Interviewer: A protein surface of strands and loops presents backbone groups, hydrophobic side chains and charges close together, and a binder must compensate for the water it displaces from them. Here that surface belongs to an endosialidase from Eubacteriales, and the binder is a nanobody, numbered sequentially along its chain.

Target: MSIMYRRIKMSVINDLINIESDSLDFGNYELATKTKKDGIEYKGDIYKIKTFNEITKLEKNGMFVYESVPGTTVHGFRSSEEDVSFIVEGTETSSITLELEPETDYKIHIDDIYVGKNKTNLGGKLSISVDLEPGREVKVDVRKAFD

Starting nanobody: QVQLQESGGGLVQPGSSLRLSCAASGFTFSRNGIHWVRQAPGKGPEWVSIIISSGGKTNYATSVKGRFSISRDNPSKTLYLQMNSLRPEDSAVYYCARGVVAIGGELDGLNAFKYRGQGTQVTVSS

Backbone model:
Amino acid sequence: MSIMYRRIKMSVINDLINIESDSLDFGNYELATKTKKDGIEYKGDIYKIKTFNEITKLEKNGMFVYESVPGTTVHGFRSSEEDVSFIVEGTETSSITLELEPETDYKIHIDDIYVGKNKTNLGGKLSISVDLEPGREVKVDVRKAFD
Amino acid sequence: QVQLQESGGGLVQPGSSLRLSCAASGFTFSRNGIHWVRQAPGKGPEWVSIIISSGGKTNYATSVKGRFSISRDNPSKTLYLQMNSLRPEDSAVYYCARGVVAIGGELDGLNAFKYRGQGTQVTVSS
């Protein structure tokens, strides 16, 4: 099988969450009912995934770090103190909420294009909207703004 | 050809209400989330609200939450924004828009604003 064929076949995460060396892949928006997997150890933290066609939610140590409505699939999810990046797929416009540093400005890039700046709330939540359709991968970068 | 047309703006006193409408054509309205975005003179565009395609999920900028209500009627391809308790700082040109990425905060006008109408002016002044 060519590299191109493998790329086309790797849209959803059938095992709900895969651990990579420096990132996580998670979510299966094709599921008809909410499906969960918990107790997943990664770099000293405990993860839980809840996913299906209406939502994808990743929790770290009991607190969500990613939530989408409707459900999405995420590849290459990387988080640091200063930024979060990932590639997302889904079937329609999706609202994505991230947990970041409270009351902090973040710059947002979509497919490496700067699209705006947003400030997190008191709980550290930041929401974005991404237009998605089957077969399209969208790269998201959210970086702390230093003014 | 994506077409969006806003209407319902006007000059009103503080505390008043207005209802904006947005007529859409040239795309599958029922499959797309639609936003309201506003731009005041001398300022960058500001995201106001989103409603997703099913009409089941909405979100609002902190500055308007509790005062504004977004809704849609998919059969008529029409988006609405009910604005209550209007304040002078709500004065802006209001756009309905598709393909807006950031929710809340400052938007890059060229990349966040491509699929929008001509706008409707809302002026809140005593």
């Amino acid at each position: 099988m060519s590299i191109m064929y493998r790329r086309i076949k790797m849209s959803v995460i059938n095992d709900l969450i895969n651990i990579e060396s420096d990132s996580l892949d998670f979510g299966n928006y094709e599921l008809a009912t909410k499906t969960k997997k918990d107790g997943i150890e990664y770099k000293g933290d405990i993860y839980k995934i809840k996913t299906f066609n209406e939502i994808t939610k990743l929790e770290k140590n009991g607190m969500f770090v990613y939530e989408s409505v409707p459900g999405t699939t995420v590849h290459g999810f990387r988080s640091s103190e200063e930024d979060v990046s990932f590639i997302v797929e889904g079937t329609e416009t999706s609202s994505i909420t991230l947990e970041l540093e409270p009351e902090t400005d973040y710059k947002i890039h979509i497919d490496d294009i700067y699209v705006g700046k947003n400030k997190t709330n008191l709980g550290g939540k930041l929401s974005i909207s991404v237009d998605l359709e089957p077969g399209r991968e969208v790269k998201v970068d959210v970086r702390k703004a230093f003014d | 050809q994506v077409q969006l047309q806003e209407s319902g703006g006007g000059l009103v006193q503080p505390g008043s209400s207005l209802r904006l409408s947005c007529a859409a054509s040239g795309f599958t309205f029922s499959r797309n989330g639609i936003h309201w975005v506003r731009q005041a003179p001398g300022k960058g565009p500001e995201w106001v609200s989103i409603i997703i395609s099913s009409g089941g999920k909405t979100n609002y900028a902190t500055s308007v939450k509790g005062r504004f209500s977004i809704s849609r009627d998919n059969p008529s391809k029409t988006l609405y924004l009910q604005m209550n308790s209007l304040r002078p700082e709500d004065s802006a040109v209001y756009y309905c828009a598709r393909g807006v990425v950031a929710i809340g905060g400052e938007l890059d006008g060229l990349n966040a604003f491509k699929y929008r109408g001509q706008g409707t002016q809302v002026t809140v002044s005593s």

Designer: All structures and outcomes here are computed rather than measured, so real binding may differ.

Interviewer: Is the nanobody improved by Ile52Phe, in CDR2?

Designer: It appears so, by a large predicted margin. Isoleucine only grazes target Val69 and Thr93, whereas phenylalanine lies against target Thr93, Ser94 and Ser95. The broad ring probably covers these small residues better. This candidate becomes the working design.

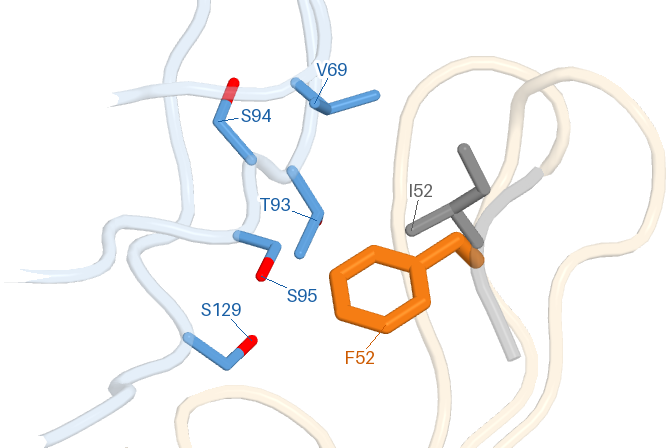
Ile52Phe near target Thr93, Ser94 and Ser95, with the old side chain gray, the new one orange and target residues blue. Throughout, dashed lines are the polar contacts of just the one model drawn; a bond that most other predictions lack is treated as absent in the text.

Interviewer: Suppose someone swaps in Ser53Lys/Ile103Ser, in CDR2 and CDR3. Is that an upgrade?

Designer: No, a large predicted downgrade. Binder Ser53 hydrogen-bonds to target Glu92, and binder Ile103 rests on target Ser127, Ile128 and Ser129. The candidate cannot be placed reliably, so its contacts are unknown and neither substitution can be singled out.

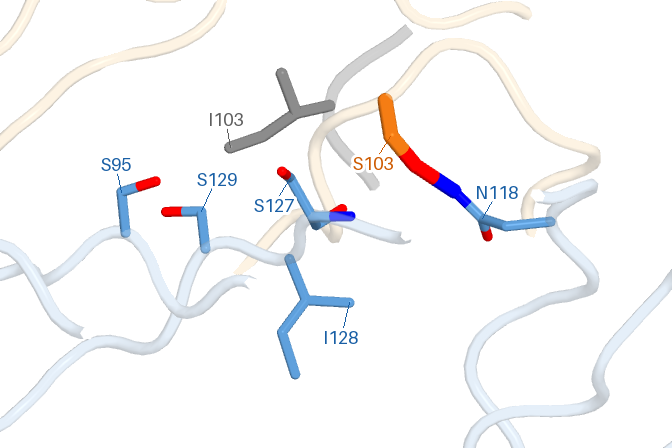
Ile103Ser with target Ser127, Ile128 and Ser129.

Interviewer: Say whether Arg31Ser/Asn111Asp, in CDR1 and CDR3, raises binding.

Designer: It doesn't; predicted binding falls sharply. Serine keeps the backbone bond to target Thr93 but loses arginine's hydrogen bond to target Thr91 and its packing against Glu92. Binder position 111 also loses a faint contact with target Val115. Either substitution could be responsible.

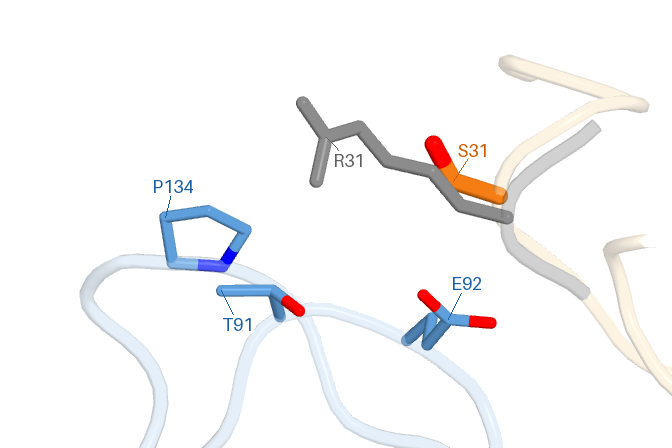
Arg31Ser with target Thr91, Glu92 and Pro134.

Interviewer: What happens with Leu110Asp, in CDR3?

Designer: Predicted binding increases, and the substitution is carried forward. Neither side chain holds a stable contact with the target, so the explanation is uncertain. The effect may be indirect: binder Lys57, Val100 and Asp108 gain contacts with target Ser95, Ser129 and Val115 respectively, although binder Ser53 loses its bond to target Glu92.

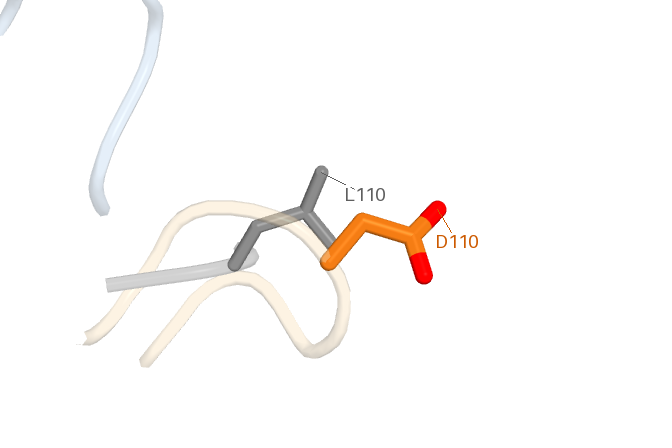
Leu110Asp, with no target residue close enough to draw.

Interviewer: Is Arg31Ser/Gly33Ala, both in CDR1, bad news for binding?

Designer: Yes, very bad news in the prediction. Both positions lose their backbone hydrogen bonds to target Thr93, though alanine now leans against it. Binder Phe52 leaves target Ser94, and binder Val101 loses its backbone pairing with target Ser129, suggesting that the disturbance spreads beyond CDR1.

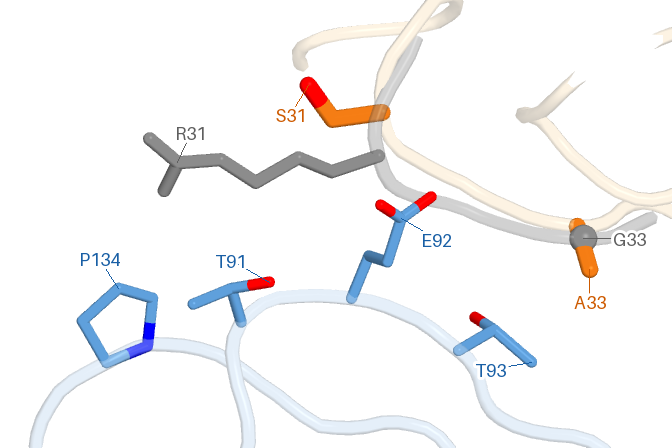
Arg31Ser/Gly33Ala with target Thr91, Glu92 and Thr93.

Interviewer: Is Gly33His an improvement over the working design?

Designer: No, it's a large predicted step backward. Histidine hydrogen-bonds to the backbone of target Thr93 and presses against Thr93 and Ser94, while binder Phe52 loses both of those residues and target Ser129. The two rings appear to compete for space.

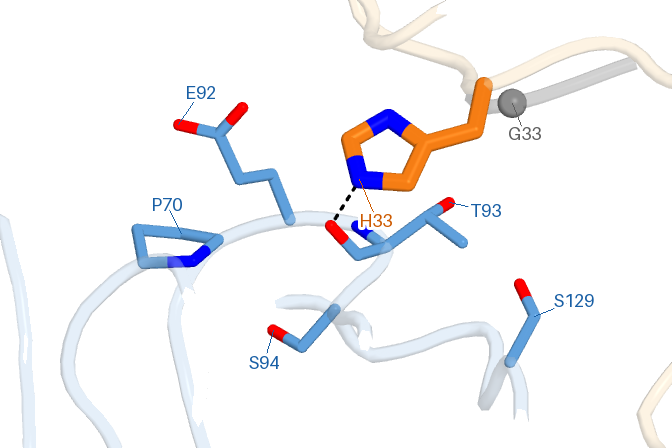
Gly33His with target Thr93, Ser94 and Ser129.

Interviewer: Is the binder improved by Ser54Arg, in CDR2?

Designer: It appears so in the prediction, and it joins the working design. Serine has no lasting target contact, whereas arginine reaches target Pro70 and forms a salt bridge with Glu92. Length and positive charge plausibly suit this acidic loop. Binder Ser53 also regains its bond to target Glu92.

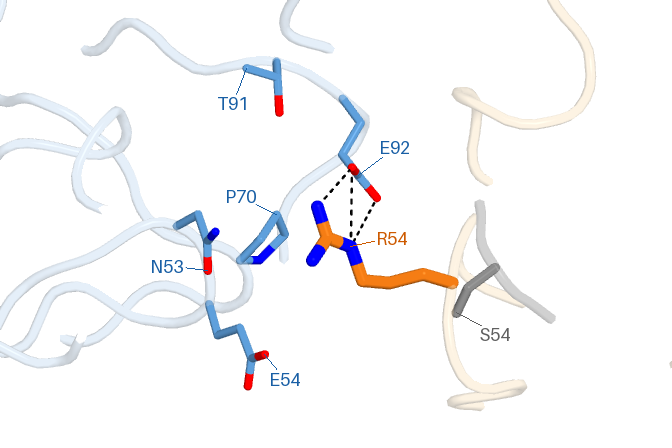
Ser54Arg with target Asn53, Pro70 and Glu92.

Interviewer: Suppose Gly33Asp goes in. Is that an upgrade?

Designer: No, a steep computed downgrade. Aspartate touches target Thr93 and hydrogen-bonds to Ser129, but the backbone bonds from binder positions 31 and 33 to target Thr93 disappear. Binder Phe52 also comes off target Thr93 and Ser94, again suggesting crowding.

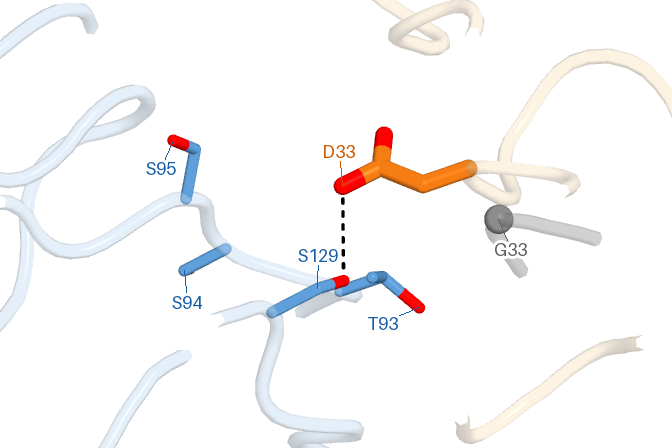
Gly33Asp with target Thr93, Ser94 and Ser129.

Interviewer: Say whether Ala102Trp, in CDR3, raises binding.

Designer: It doesn't; it lowers predicted binding. Alanine sits against target Gly116, while tryptophan spreads over target Ile108, Lys117, Asn118, Leu126, Ser127, Ile128 and Val142. Those contacts don't explain the decline, though accommodating so large a ring may carry a cost.

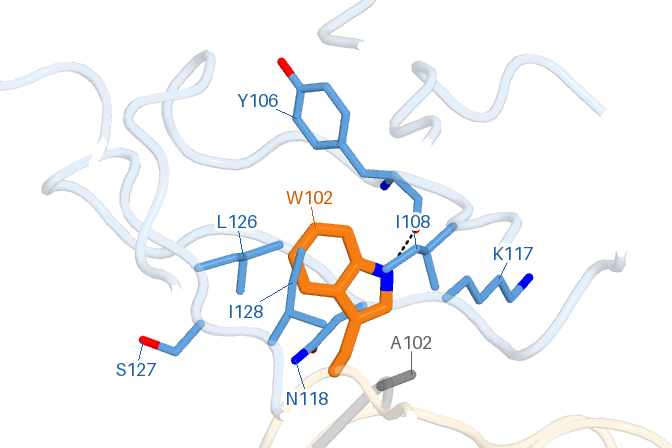
Ala102Trp with target Ile108, Asn118, Leu126 and Ile128.

Interviewer: What happens with Gly33Ala/Glu106Tyr, in CDR1 and CDR3?

Designer: Binding is expected to decrease. Tyrosine keeps the backbone pairing and packing with target Lys117 but cannot replace glutamate's salt bridge. Alanine retains the backbone bond to target Thr93, yet binder Phe52 loses target Ser94 and Ser129. Lost charge pairing, crowding or both could contribute.

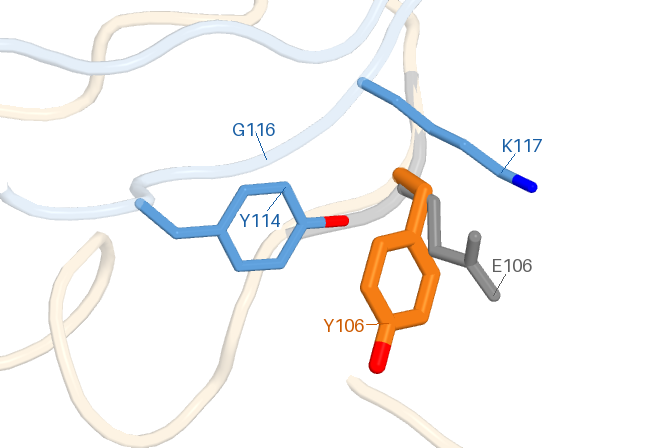
Glu106Tyr with target Tyr114, Gly116 and Lys117.

Interviewer: Is Ile50Pro, in CDR2, bad news?

Designer: Yes, predicted binding is much worse. Isoleucine merely brushes target Ser129, but with proline no dependable arrangement of the complex emerges. Proline restricts the backbone and lacks an amide hydrogen, so it may distort the support for binder Phe52.

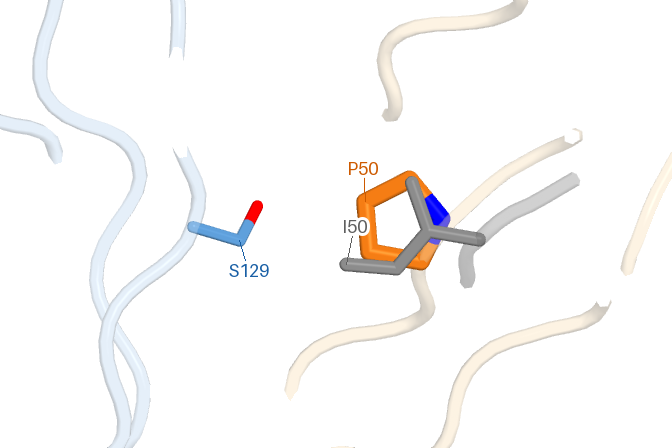
Ile50Pro with target Ser129.

Interviewer: Is Ala102Ile an improvement over the working design?

Designer: No, it's predicted to be on par, so alanine stays. Isoleucine keeps target Gly116 and adds Ile108 and Val115, while binder Phe52 and Lys57 lose contacts with target Ser129 and Ser95 respectively. The gains and losses may cancel.

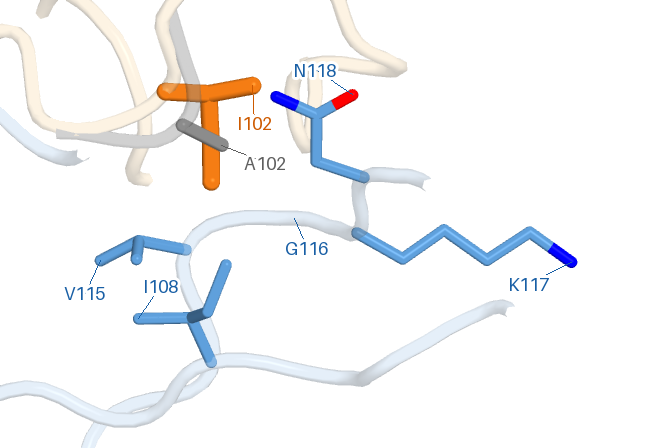
Ala102Ile with target Ile108, Val115 and Gly116.

Interviewer: Is the binder improved by Asn32Asp, in CDR1?

Designer: It appears not; modelled binding worsens greatly. Asparagine lightly contacts target Thr93 and Asp131, whereas aspartate grazes only Thr93. Binder Arg31 also loses its backbone bond to that threonine. The side chain's size hardly changes, so repulsion from target Asp131 is a plausible cause.

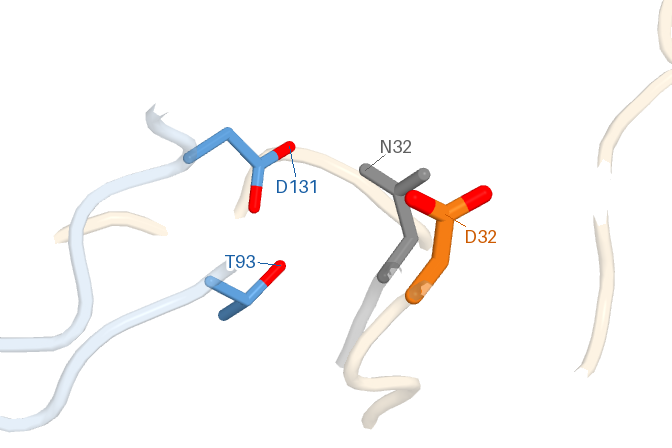
Asn32Asp with target Thr93 and Asp131.

Interviewer: Suppose someone swaps in Gly99Ala, in CDR3. Is that an upgrade?

Designer: No, a predicted downgrade. Glycine's backbone hydrogen-bonds to target Asp131, while alanine only skims that residue and target Ser129. The added methyl may disfavor the close approach or backbone shape that the bond requires.

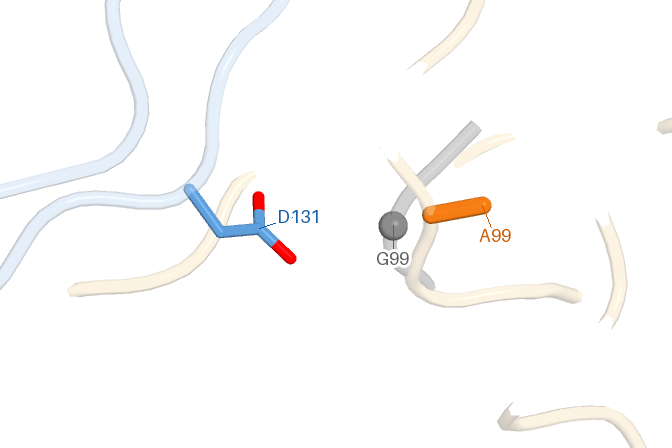
Gly99Ala with target Asp131.

Interviewer: Say whether Asn32Arg/Val100Ser, in CDR1 and CDR3, raises binding.

Designer: It does in the prediction, and both are kept. In place of asparagine's light contacts, arginine forms a salt bridge with target Asp131, lies against Glu92 and hydrogen-bonds to the backbones of Thr91 and Leu132. Serine trades valine's backbone bond to target Ser129 for contact with target Ile110 and a bond to the Asp131 backbone, while binder Gly99 loses its bond to that aspartate. Charge complementarity would fit the Asn32Asp result, but neither substitution is assessed alone.

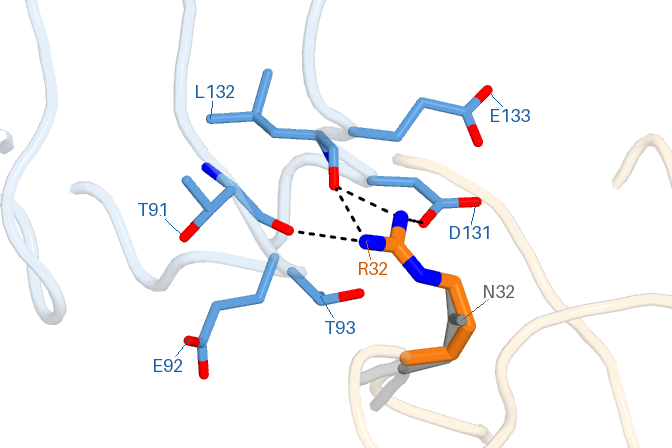
Asn32Arg with target Thr91, Glu92, Asp131 and Leu132.

Interviewer: Which candidate ranks best overall?

Designer: The one carrying Asn32Arg/Ile52Phe/Ser54Arg/Val100Ser/Leu110Asp. It is predicted to bind far better than the start, with a confidently modelled interface.

Its sequence: QVQLQESGGGLVQPGSSLRLSCAASGFTFSRRGIHWVRQAPGKGPEWVSIIFSRGGKTNYATSVKGRFSISRDNPSKTLYLQMNSLRPEDSAVYYCARGSVAIGGELDGDNAFKYRGQGTQVTVSS

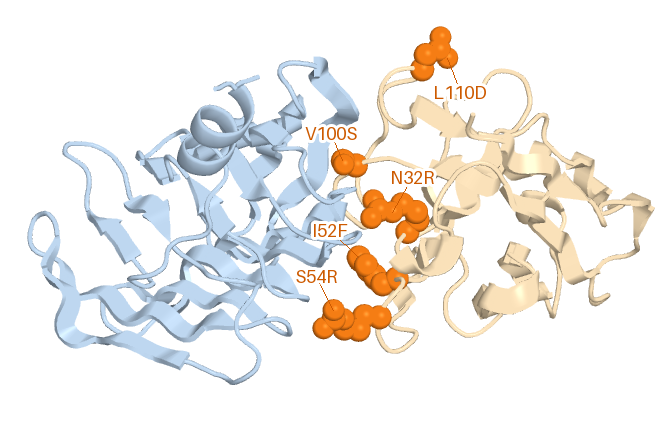
The final complex, with the target pale blue, the binder pale orange and side chains that differ from the start as orange spheres.

Interviewer: What does this target want from a binder?

Designer: The predictions favor long, positive side chains facing its acidic loops: binder Arg31 and Arg54 pair with target Glu92, and binder Arg32 and Arg98 with target Asp131. They also favor an aromatic ring at binder position 52, over target Thr93 to Ser95, with glycine at binder position 33 apparently leaving it room.

Along the target's strands, CDR3 pairs backbone to backbone: binder Val101, Ile103, Glu106 and Asp108 meet target Ser129, Ser127, Lys117 and Val115 respectively. Away from direct contact, aspartate is preferred to leucine at binder position 110.

In the binder, the predictions argue against a side chain at 33, negative charge at 32, proline at 50, alanine at 99 and tryptophan at 102. Shortening Arg31 or Ile103 also looks risky, though that evidence comes only from paired substitutions. Extra contacts are not enough in themselves, especially when they displace existing packing or backbone hydrogen bonds.